Interviewer: The target is a DUF1090 domain-containing protein from Pseudomonadaceae, and the binder is a two-helix miniprotein of 64 residues.
Target sequence: MADRRTLLALLLFSLCGTQKILAAPEANTACSQTRERISEQIKEARLMDDTNQRVALEARLHGLAERCRGVVAVQSNHDEIERATHLATIREAQLREALSTGDPQVIEISKRRLDQARRALEAAKR
Starting binder: SNLSEEETEEIIKELIEIYQTAKKEVEEFIKENPDDPEAREAAKKALDELRDIITKKIIILLSN

Here is the predicted structure of the unmutated complex.
């Protein structure tokens, strides 16, 4: 007869490592400050009629805008993503507790609520 | 990605059934071993760890 401890342990053995990916709010602030500095330098180059410097600064600003676009988009959705993440976390905990009740209807409701929260989180990330 | 919503829901249903079966087996094991508290606590811990694993798998499936 198979040992129930060994069987249950084998089911638990399939864990994989976790990874963290972070986007820092300081990156958004640095993008905003640098954009403002370059914009002021462009204004000065226009006043001095320095076409070479103006064109170089406009190219730099365009390149900065492209590098910062992903950061700004993430920050513009930050509050929505944070609230949706919090709700999804609550629904995950509720599903975990629903499993322990053994009640199929409670489990199904909790699964549906988690699915809804995950879909809302994914929508917020866009 | 490659899974339909129907296939995903069927896998989630199977994961829930696996947990419920394991829960029933652990509850019966606990009743059958009144004189071995260490074995009962190990079974409870294993069931709790399985609950965490099943929950995480369901979360991953709902995220795809």
């Amino acid at each position: 007869m198979a040992d129930r401890r060994t069987l249950l342990a084998l089911l638990l053995f399939s864990l994989c490592g976790t990874q963290k990916i972070l986007a820092a709010p300081e990156a958004n602030t640095a993008c905003s400050q640098t954009r403002e500095r370059i914009s002021e330098q462009i204004k000065e180059a226009r006043l001095m009629d320095d076409t070479n410097q103006r064109v170089a600064l406009e190219a730099r600003l365009h390149g900065l805008a492209e590098r910062c676009r992903g950061v700004v988009a993430v920050q513009s959705n930050h509050d929505e993503i944070e609230r949706a993440t919090h709700l999804a976390t609550i629904r995950e905990a509720q599903l975990r507790e629903a499993l322990s009740t053994g009640d199929p209807q409670v489990i199904e409701i909790s699964k549906r609520r988690l699915d809804q929260a995950r879909r809302a989180l994914e929508a917020a990330k866009r | 990605s490659n899974l339909s919503e129907e296939e995903t829901e069927e896998i989630i249903k199977e994961l829930i059934e696996i947990y419920q079966t394991a829960k029933k087996e652990v509850e019966e094991f606990i009743k059958e071993n009144p004189d071995d508290p260490e074995a009962r606590e190990a079974a409870k811990k294993a069931l709790d760890e399985l609950r965490d694993i099943i929950t995480k798998k369901i979360i991953i499936l709902l995220s795809n």
What kind of evidence are we discussing?

Designer: Computation only: every structure and every verdict on binding here is inferred from predicted models, and nothing was measured.

Interviewer: Should I expect isoleucine 53 to proline, in the binder's helix 2, to boost binding?

Designer: No, expect a decline; the variant is predicted to bind worse, so the starting design remains the parent. Ile53 makes only light contact with the target's Leu12 and Leu15, so little is lost there directly. With proline, though, the model no longer settles on a reliable way of docking. Proline disrupts helices, which is probably the trouble.

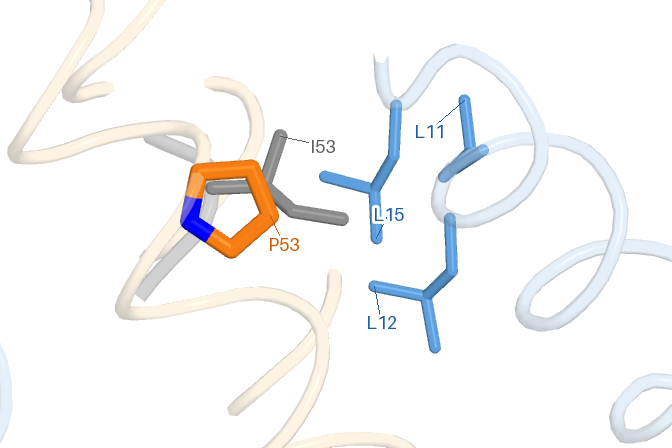
Isoleucine 53 to proline, with the old side chain in gray, the new one in orange and the target's Leu11, Leu12 and Leu15 in blue. Each close-up shows one of several predicted models, with close polar atoms joined by dashes; the text counts only contacts that most of the models share.

Interviewer: Next, a pair: glutamate 25 to arginine in helix 1 and isoleucine 53 to alanine in helix 2. Should they be avoided?

Designer: Yes, predicted binding drops, and the parent stays. Glu25 has no lasting contact with the target, and Ile53 only brushes Leu12 and Leu15. Even so, the variant's docking can't be predicted with confidence. One change reverses a charge and the other trims a greasy side chain; the contacts don't tell us which matters more.

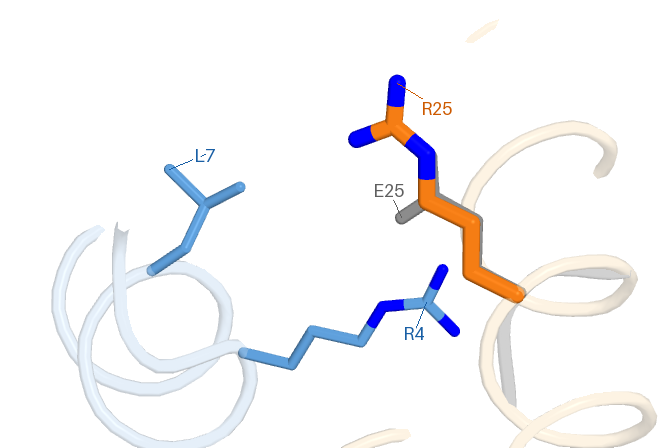
Glutamate 25 to arginine, shown with the target's Arg4 and Leu7.

Interviewer: If isoleucine 16 to phenylalanine, in helix 1, and glutamate 49 to histidine, in helix 2, were made together, would you call the result a stronger or weaker binder?

Designer: Weaker, by prediction, so neither change is kept. In the parent, Ile16 sits against the target's Leu99 and Ile107, a greasy patch, while Glu49 has no steady partner. The variant gives no trustworthy docked model. Phenylalanine is also greasy but bulkier, so it may not fit the space isoleucine fills, though the histidine could share the blame.

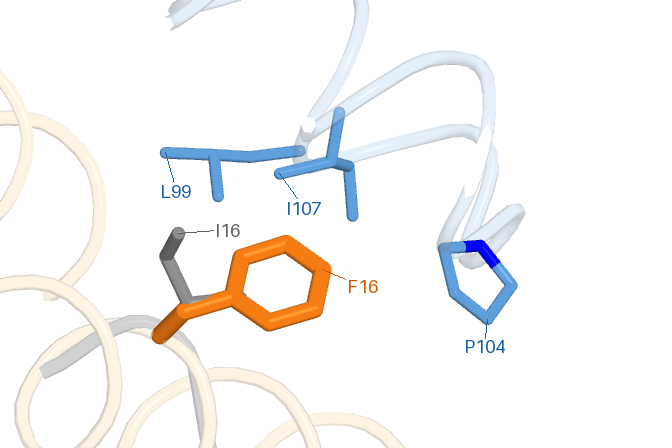
Isoleucine 16 to phenylalanine, shown with the target's Leu99, Pro104 and Ile107.

Interviewer: Assume threonine 55 to valine were introduced in helix 2. Is binding to the target predicted to drop?

Designer: No, it's predicted to rise, and this variant becomes the parent. Thr55 rests on the target's Arg96; Val55 rests on Arg96 and also Leu95. The binder shifts a little, bringing Ile59 against Arg118, while Arg51 gives up its packing on Ser100 and is no longer crowded by the like charge of Arg96. Valine is about threonine's size but has no hydroxyl, so a better match to Leu95 is a reasonable inference.

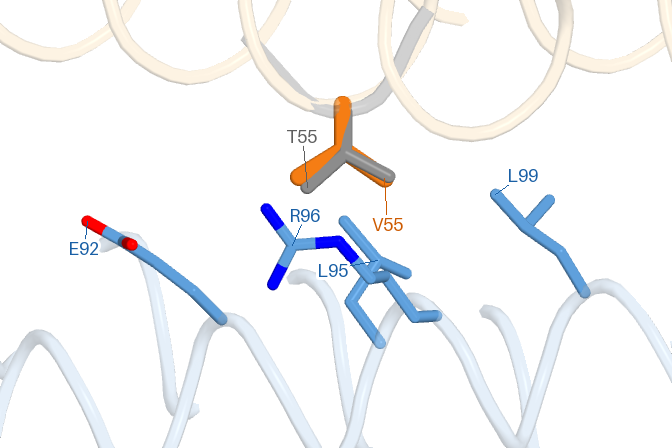
Threonine 55 to valine, shown with the target's Glu92, Leu95, Arg96 and Leu99.

Interviewer: We are trying to decide which designs to keep, so should the variant with leucine 62 to tyrosine, near the end of helix 2, bind the target worse than the parent?

Designer: No, it should bind much better according to the predictions, and it becomes the new parent. Leu62 already packs on the target's Leu114 and Asp115. Tyr62 keeps both and adds Lys111 and Arg118. The likely reason is reach: tyrosine is larger, and its aromatic ring can lie against long, positively charged side chains as well as a leucine. One blemish appears, as the binder's Glu9 now sits near Asp115, which is also negative.

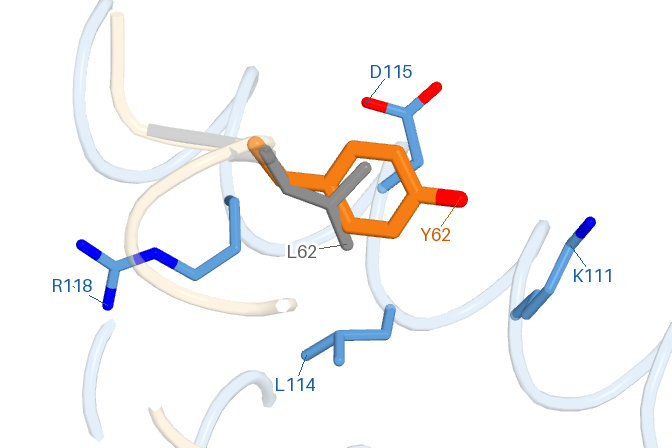
Leucine 62 to tyrosine, shown with the target's Lys111, Leu114, Asp115 and Arg118.

Interviewer: Does combining glutamate 5 to tyrosine, in helix 1, with tyrosine 62 to glycine compromise binding relative to the parent?

Designer: Yes, severely, in the predictions, so the parent is unchanged. Glu5 forms a salt bridge with the target's Arg119, and Tyr5 finds no steady contact. Gly62, with no side chain, only grazes Asp115. Ile58 and Ile59 pick up packing on Lys111 and Leu114 as the pose shifts, but Ser63 loses its hydrogen bond to Arg118. Losing a charge pair and a large aromatic together plausibly explains the size of the fall, without dividing it between them.

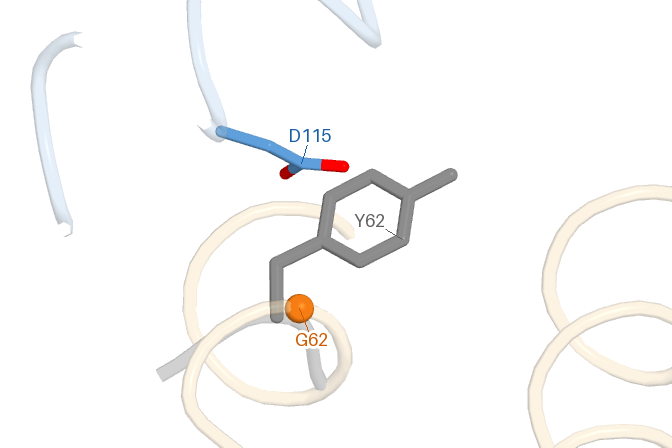
Tyrosine 62 to glycine, shown with the target's Asp115.

Interviewer: Should I expect glutamate 25 to aspartate, in helix 1, plus isoleucine 59 to methionine, in helix 2, to boost binding?

Designer: No, expect a decline; the modelled binding is worse and the parent holds. Residue 25 touches nothing steadily either way. Ile59 packs on the target's Glu92 and Arg118, whereas Met59 keeps only Glu92. Val55 gains contact with Glu92, which evidently doesn't make up the difference. The lost Arg118 contact is the visible suspect, though the paired change leaves some doubt.

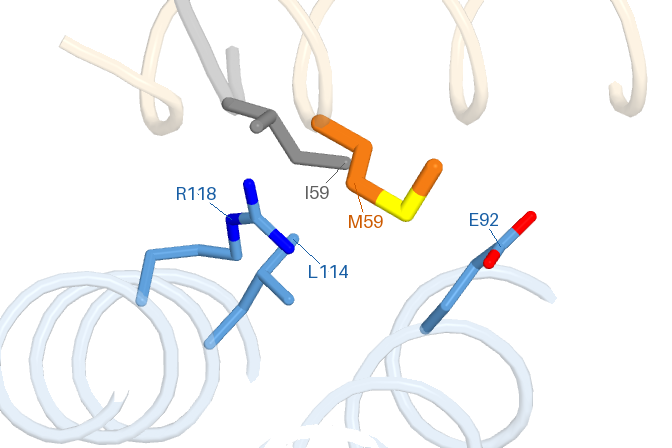
Isoleucine 59 to methionine, shown with the target's Glu92, Leu114 and Arg118.

Interviewer: Staying at that position, should isoleucine 59 to threonine be avoided if it comes with isoleucine 12 to valine in helix 1?

Designer: No, the pair is predicted to improve binding, and both changes carry forward. Val12 still packs on the target's Lys111, as Ile12 did. Thr59 still covers Glu92 and Arg118, and Val55 now reaches Glu92 too. Threonine is smaller and more polar than isoleucine, which may suit a spot between two charged residues. The two changes weren't separated, so the credit stays shared.

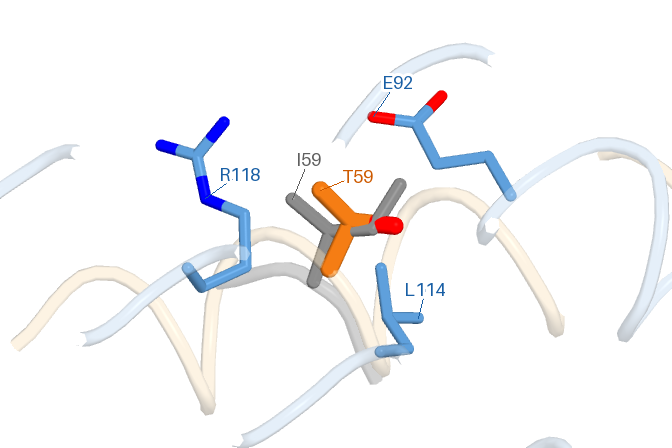
Isoleucine 59 to threonine, shown with the target's Glu92, Leu114 and Arg118.

Interviewer: If glutamate 5 to aspartate and glutamate 9 to leucine were made, both in helix 1, would you call the result a stronger or weaker binder?

Designer: Much weaker, by prediction, so the parent keeps both glutamates. Asp5 preserves the salt bridge with the target's Arg119. Glu9 pairs with Lys111 while lying near the like charge of Asp115; Leu9 contacts nothing steadily. Val12 and Tyr62 also come away from Lys111, and Gln20 loses its hydrogen bond to the backbone of Leu99. An uncharged leucine can't pair with Lys111, which probably contributes.

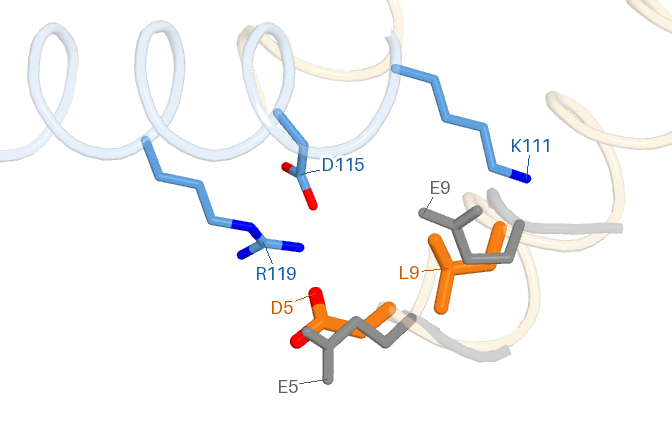
Glutamate 5 to aspartate and glutamate 9 to leucine, shown with the target's Lys111, Asp115 and Arg119.

Interviewer: Assume isoleucine 11 to serine and glutamine 20 to leucine were introduced in helix 1. Is binding predicted to drop?

Designer: No, it's predicted to rise, and this variant is the new parent. Residue 11 has no steady target contact before or after. Gln20 hydrogen-bonds to the backbone of the target's Leu99; Leu20 gives that up and packs on Ile107 instead. Lys23 gains a hydrogen bond to the backbone of Ser100. Swapping a polar side chain for a greasy one beside Ile107 makes chemical sense, but the serine may also have helped.

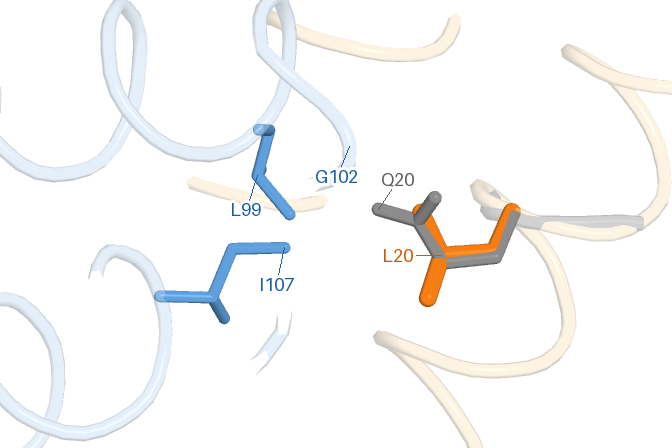
Glutamine 20 to leucine, shown with the target's Leu99, Gly102 and Ile107.

Interviewer: For the keep-or-discard list again: should isoleucine 16 to leucine, in helix 1, leave the binder worse than the parent?

Designer: No, about the same, as far as the predictions can tell, and the parent keeps its isoleucine. Leu16 still packs on the target's Ile107 but loses Leu99, and after a shift Leu20 no longer packs on Ile107. Those losses would suggest a decline, so the contacts don't explain the level result. The two side chains are equally greasy and similar in size, which may be why the swap is tolerated.

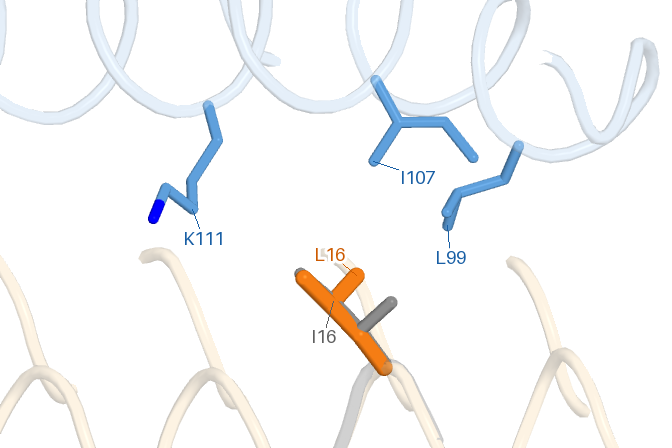
Isoleucine 16 to leucine, shown with the target's Leu99, Ile107 and Lys111.

Interviewer: Does serine 63 to valine, at the end of helix 2, compromise binding relative to the parent?

Designer: Yes, it's predicted to compromise it, so serine stays. Ser63 hydrogen-bonds to the target's Arg118. Val63 still packs on that arginine but can't make a side-chain hydrogen bond, the likeliest cause of the loss. Lys23's hydrogen bond to the backbone of Ser100 disappears as well.

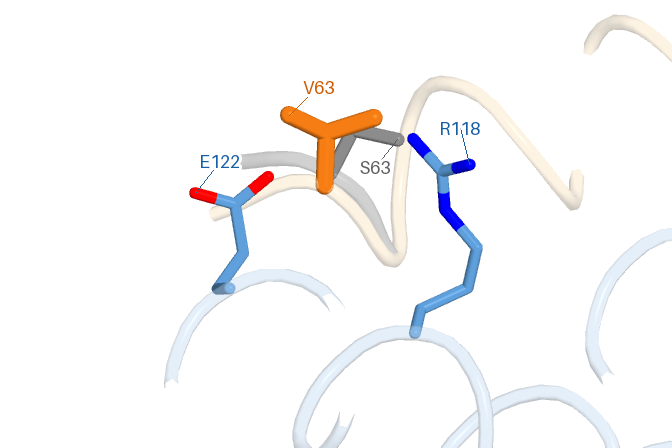
Serine 63 to valine, shown with the target's Arg118 and Glu122.

Interviewer: Should I expect glutamate 9 to methionine together with threonine 21 to isoleucine, both in helix 1, to boost binding?

Designer: No, expect a decline; the computed binding is worse and the parent stands. Met9 loses the salt bridge with the target's Lys111, though it also escapes the like charge of Asp115. Tyr62 stops packing on Lys111. Residue 21 has no steady contact in either version. As with leucine at position 9, an uncharged side chain can't replace the charge pair, but here too a second change came along.

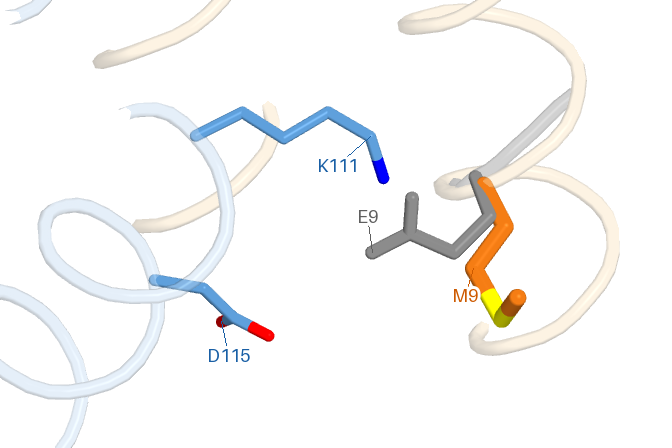
Glutamate 9 to methionine, shown with the target's Lys111 and Asp115.

Interviewer: Should isoleucine 18 to glycine, in helix 1, and valine 55 back to threonine, in helix 2, be avoided?

Designer: Not necessarily; the pair is predicted to be neutral, and the parent is retained. Residue 18 has no steady target contact either way. Thr55 still packs on the target's Glu92 and Arg96 but loses Leu95. Arg51's hydrogen bond to Ser100 and Thr59's packing on Arg118 vanish too, so the contacts alone don't account for the tie. It does suggest that valine's earlier advantage at 55 depends on its surroundings.

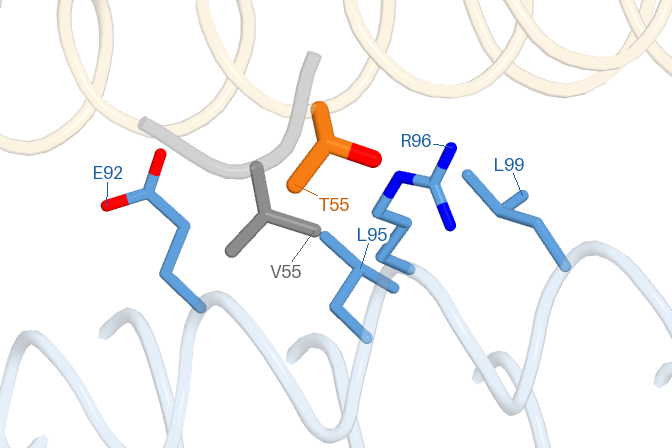
Valine 55 to threonine, shown with the target's Glu92, Leu95, Arg96 and Leu99.

Interviewer: If valine 12 to aspartate were made in helix 1, would you call the result a stronger or weaker binder?

Designer: Much weaker, by prediction, so valine remains. That's instructive, because Asp12 gains salt bridges with the target's Lys111 and Arg118. But it also sits near the negative Asp115, and the pose shifts: Glu5 loses Arg119, Glu9 loses Lys111, and Thr59 loses its packing on Arg118. A new hydrogen bond from Thr59 to Glu92 and one from Ile58's backbone to Arg118 don't rescue it. The new charge seems to compete with pairings already in place.

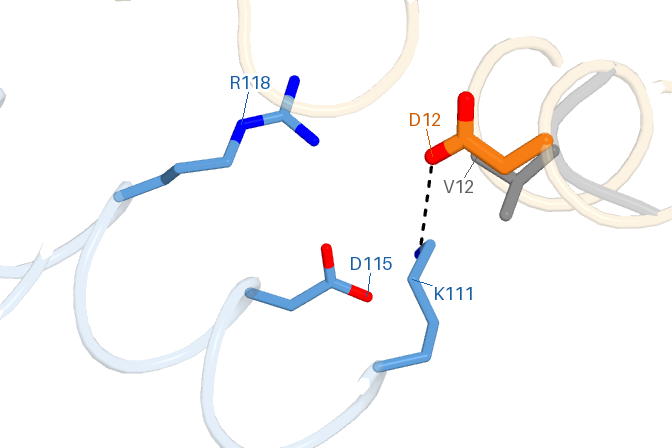
Valine 12 to aspartate, shown with the target's Lys111, Asp115 and Arg118.

Interviewer: Assume isoleucine 53 to leucine and serine 63 to arginine were introduced, both in helix 2. Is binding predicted to drop?

Designer: Yes, predicted to drop, leaving the parent in place. Residue 53 has no steady target contact before or after. Arg63 only grazes the target's Arg118 and Glu122, where Ser63 hydrogen-bonds to Arg118. Putting one positive charge near another is a plausible cause. Lys23 again loses its hydrogen bond to the backbone of Ser100.

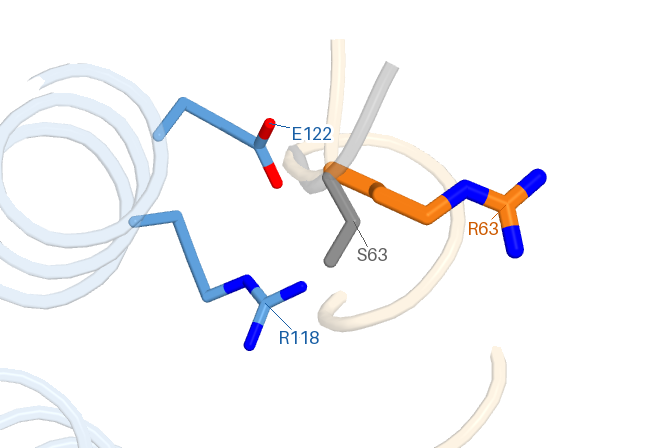
Serine 63 to arginine, shown with the target's Arg118 and Glu122.

Interviewer: Would you keep a variant with arginine 51 to phenylalanine and lysine 57 to isoleucine, both in helix 2, or should it bind worse than the parent?

Designer: Much worse than the parent, the predictions say, so I'd leave it out. Arg51 packs on the target's Arg96 and Leu99 and hydrogen-bonds to Ser100; Lys57 packs on Leu12. With both replaced, no dependable docked arrangement emerges. Phenylalanine can't hydrogen-bond through its side chain, which may matter, but the two changes can't be told apart.

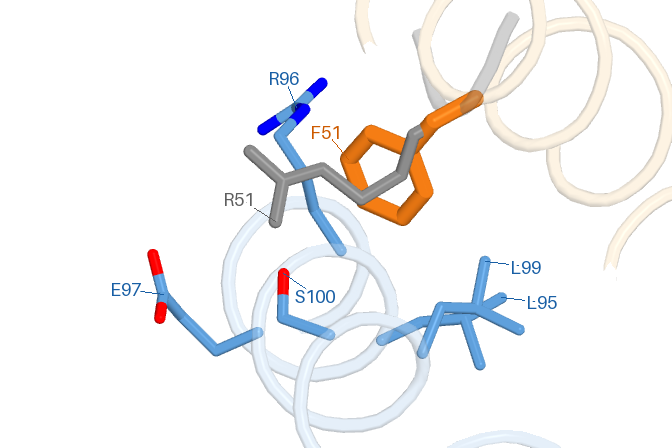
Arginine 51 to phenylalanine, shown with the target's Leu95, Arg96, Glu97, Leu99 and Ser100.

Interviewer: Does lysine 23 to aspartate with glutamate 25 to leucine, both in helix 1, compromise binding relative to the parent?

Designer: Yes, badly, by prediction, and the parent is untouched. Lys23 hydrogen-bonds to the backbone of the target's Ser100. Asp23 instead forms a salt bridge with Lys111, while residue 25 still lacks a steady contact. The pose shifts, costing Glu5 its bridge to Arg119, Arg51 its hydrogen bond to Ser100, and Tyr62 its packing on Lys111. Reversing the charge at 23 probably favors a different, poorer arrangement.

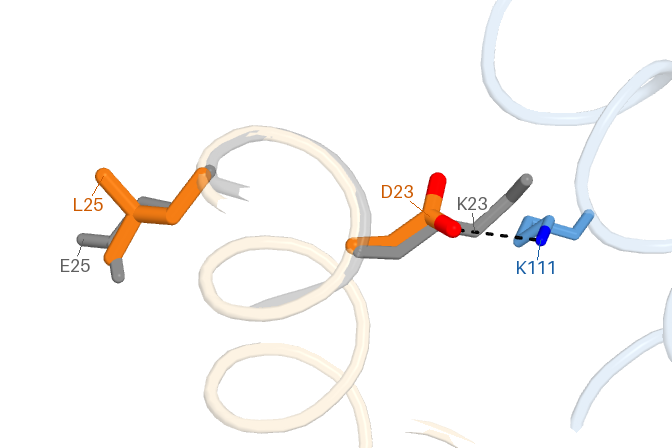
Lysine 23 to aspartate and glutamate 25 to leucine, shown with the target's Lys111.

Interviewer: Should I expect arginine 51 to tryptophan plus tyrosine 62 to histidine, both in helix 2, to boost binding?

Designer: No, expect a steep decline in predicted binding; the parent stays. Arg51 has the contacts I described, and Tyr62 covers the target's Lys111, Leu114, Asp115 and Arg118. With both replaced, the model can't place the binder reliably. Tryptophan can't restore arginine's charge, and histidine is smaller than tyrosine, so either could be at fault.

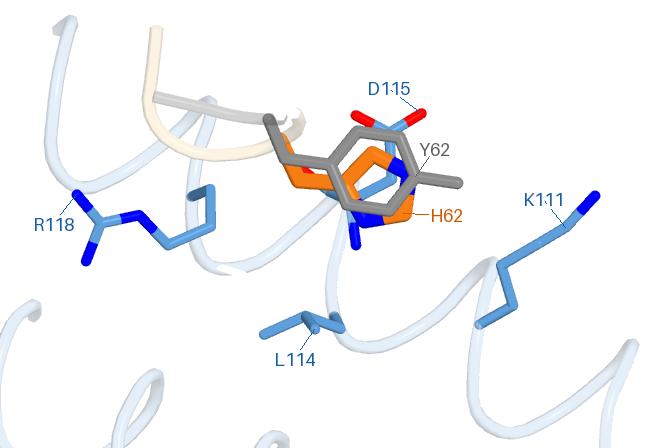
Tyrosine 62 to histidine, shown with the target's Lys111, Leu114, Asp115 and Arg118.

Interviewer: Which design comes out on top?

Designer: The parent we've just been using, predicted to bind far better than the start. It carries serine 11, valine 12, leucine 20, valine 55, threonine 59 and tyrosine 62.
Final binder: SNLSEEETEESVKELIEIYLTAKKEVEEFIKENPDDPEAREAAKKALDELRDIIVKKITILYSN

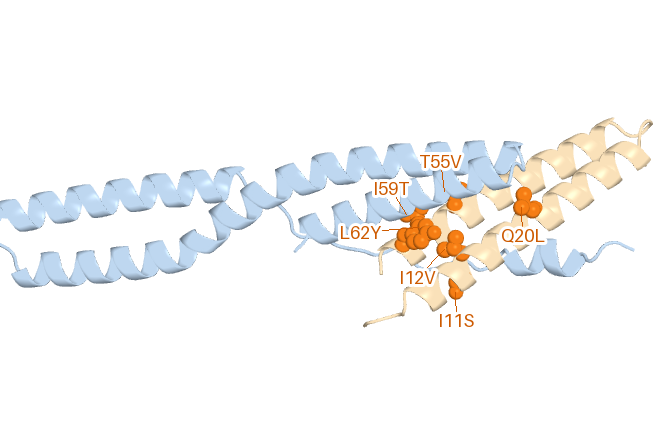
The whole final complex, with the target in pale blue, the binder in pale orange and the side chains that differ from the start as orange spheres.

Interviewer: So what does this target want from a binder?

Designer: The predictions favor a greasy center with matched charges around it. On helix 1, position 16 wants isoleucine or leucine against Leu99 and Ile107, and leucine at 20 appears to help there. Position 12 wants a small greasy residue on Lys111; aspartate alone is predicted to be very costly.

Acids at 5 and 9 suit Arg119 and Lys111, and lysine at 23 suits the Ser100 backbone, though their replacements were all tested in pairs. On helix 2, the clearest single gain is tyrosine at 62 over leucine. Serine at 63 is favored for its hydrogen bond to Arg118. Arginine at 51 looks important, again only from paired changes. Valine or threonine can serve at 55, and threonine at 59 appears to suit Glu92 and Arg118.

Avoid proline at 53, and be wary of adding a charge just because an opposite one is nearby: at 12, new salt bridges came with the loss of established ones. Residues without target contacts deserve care too, since changes there were often part of variants predicted to do worse.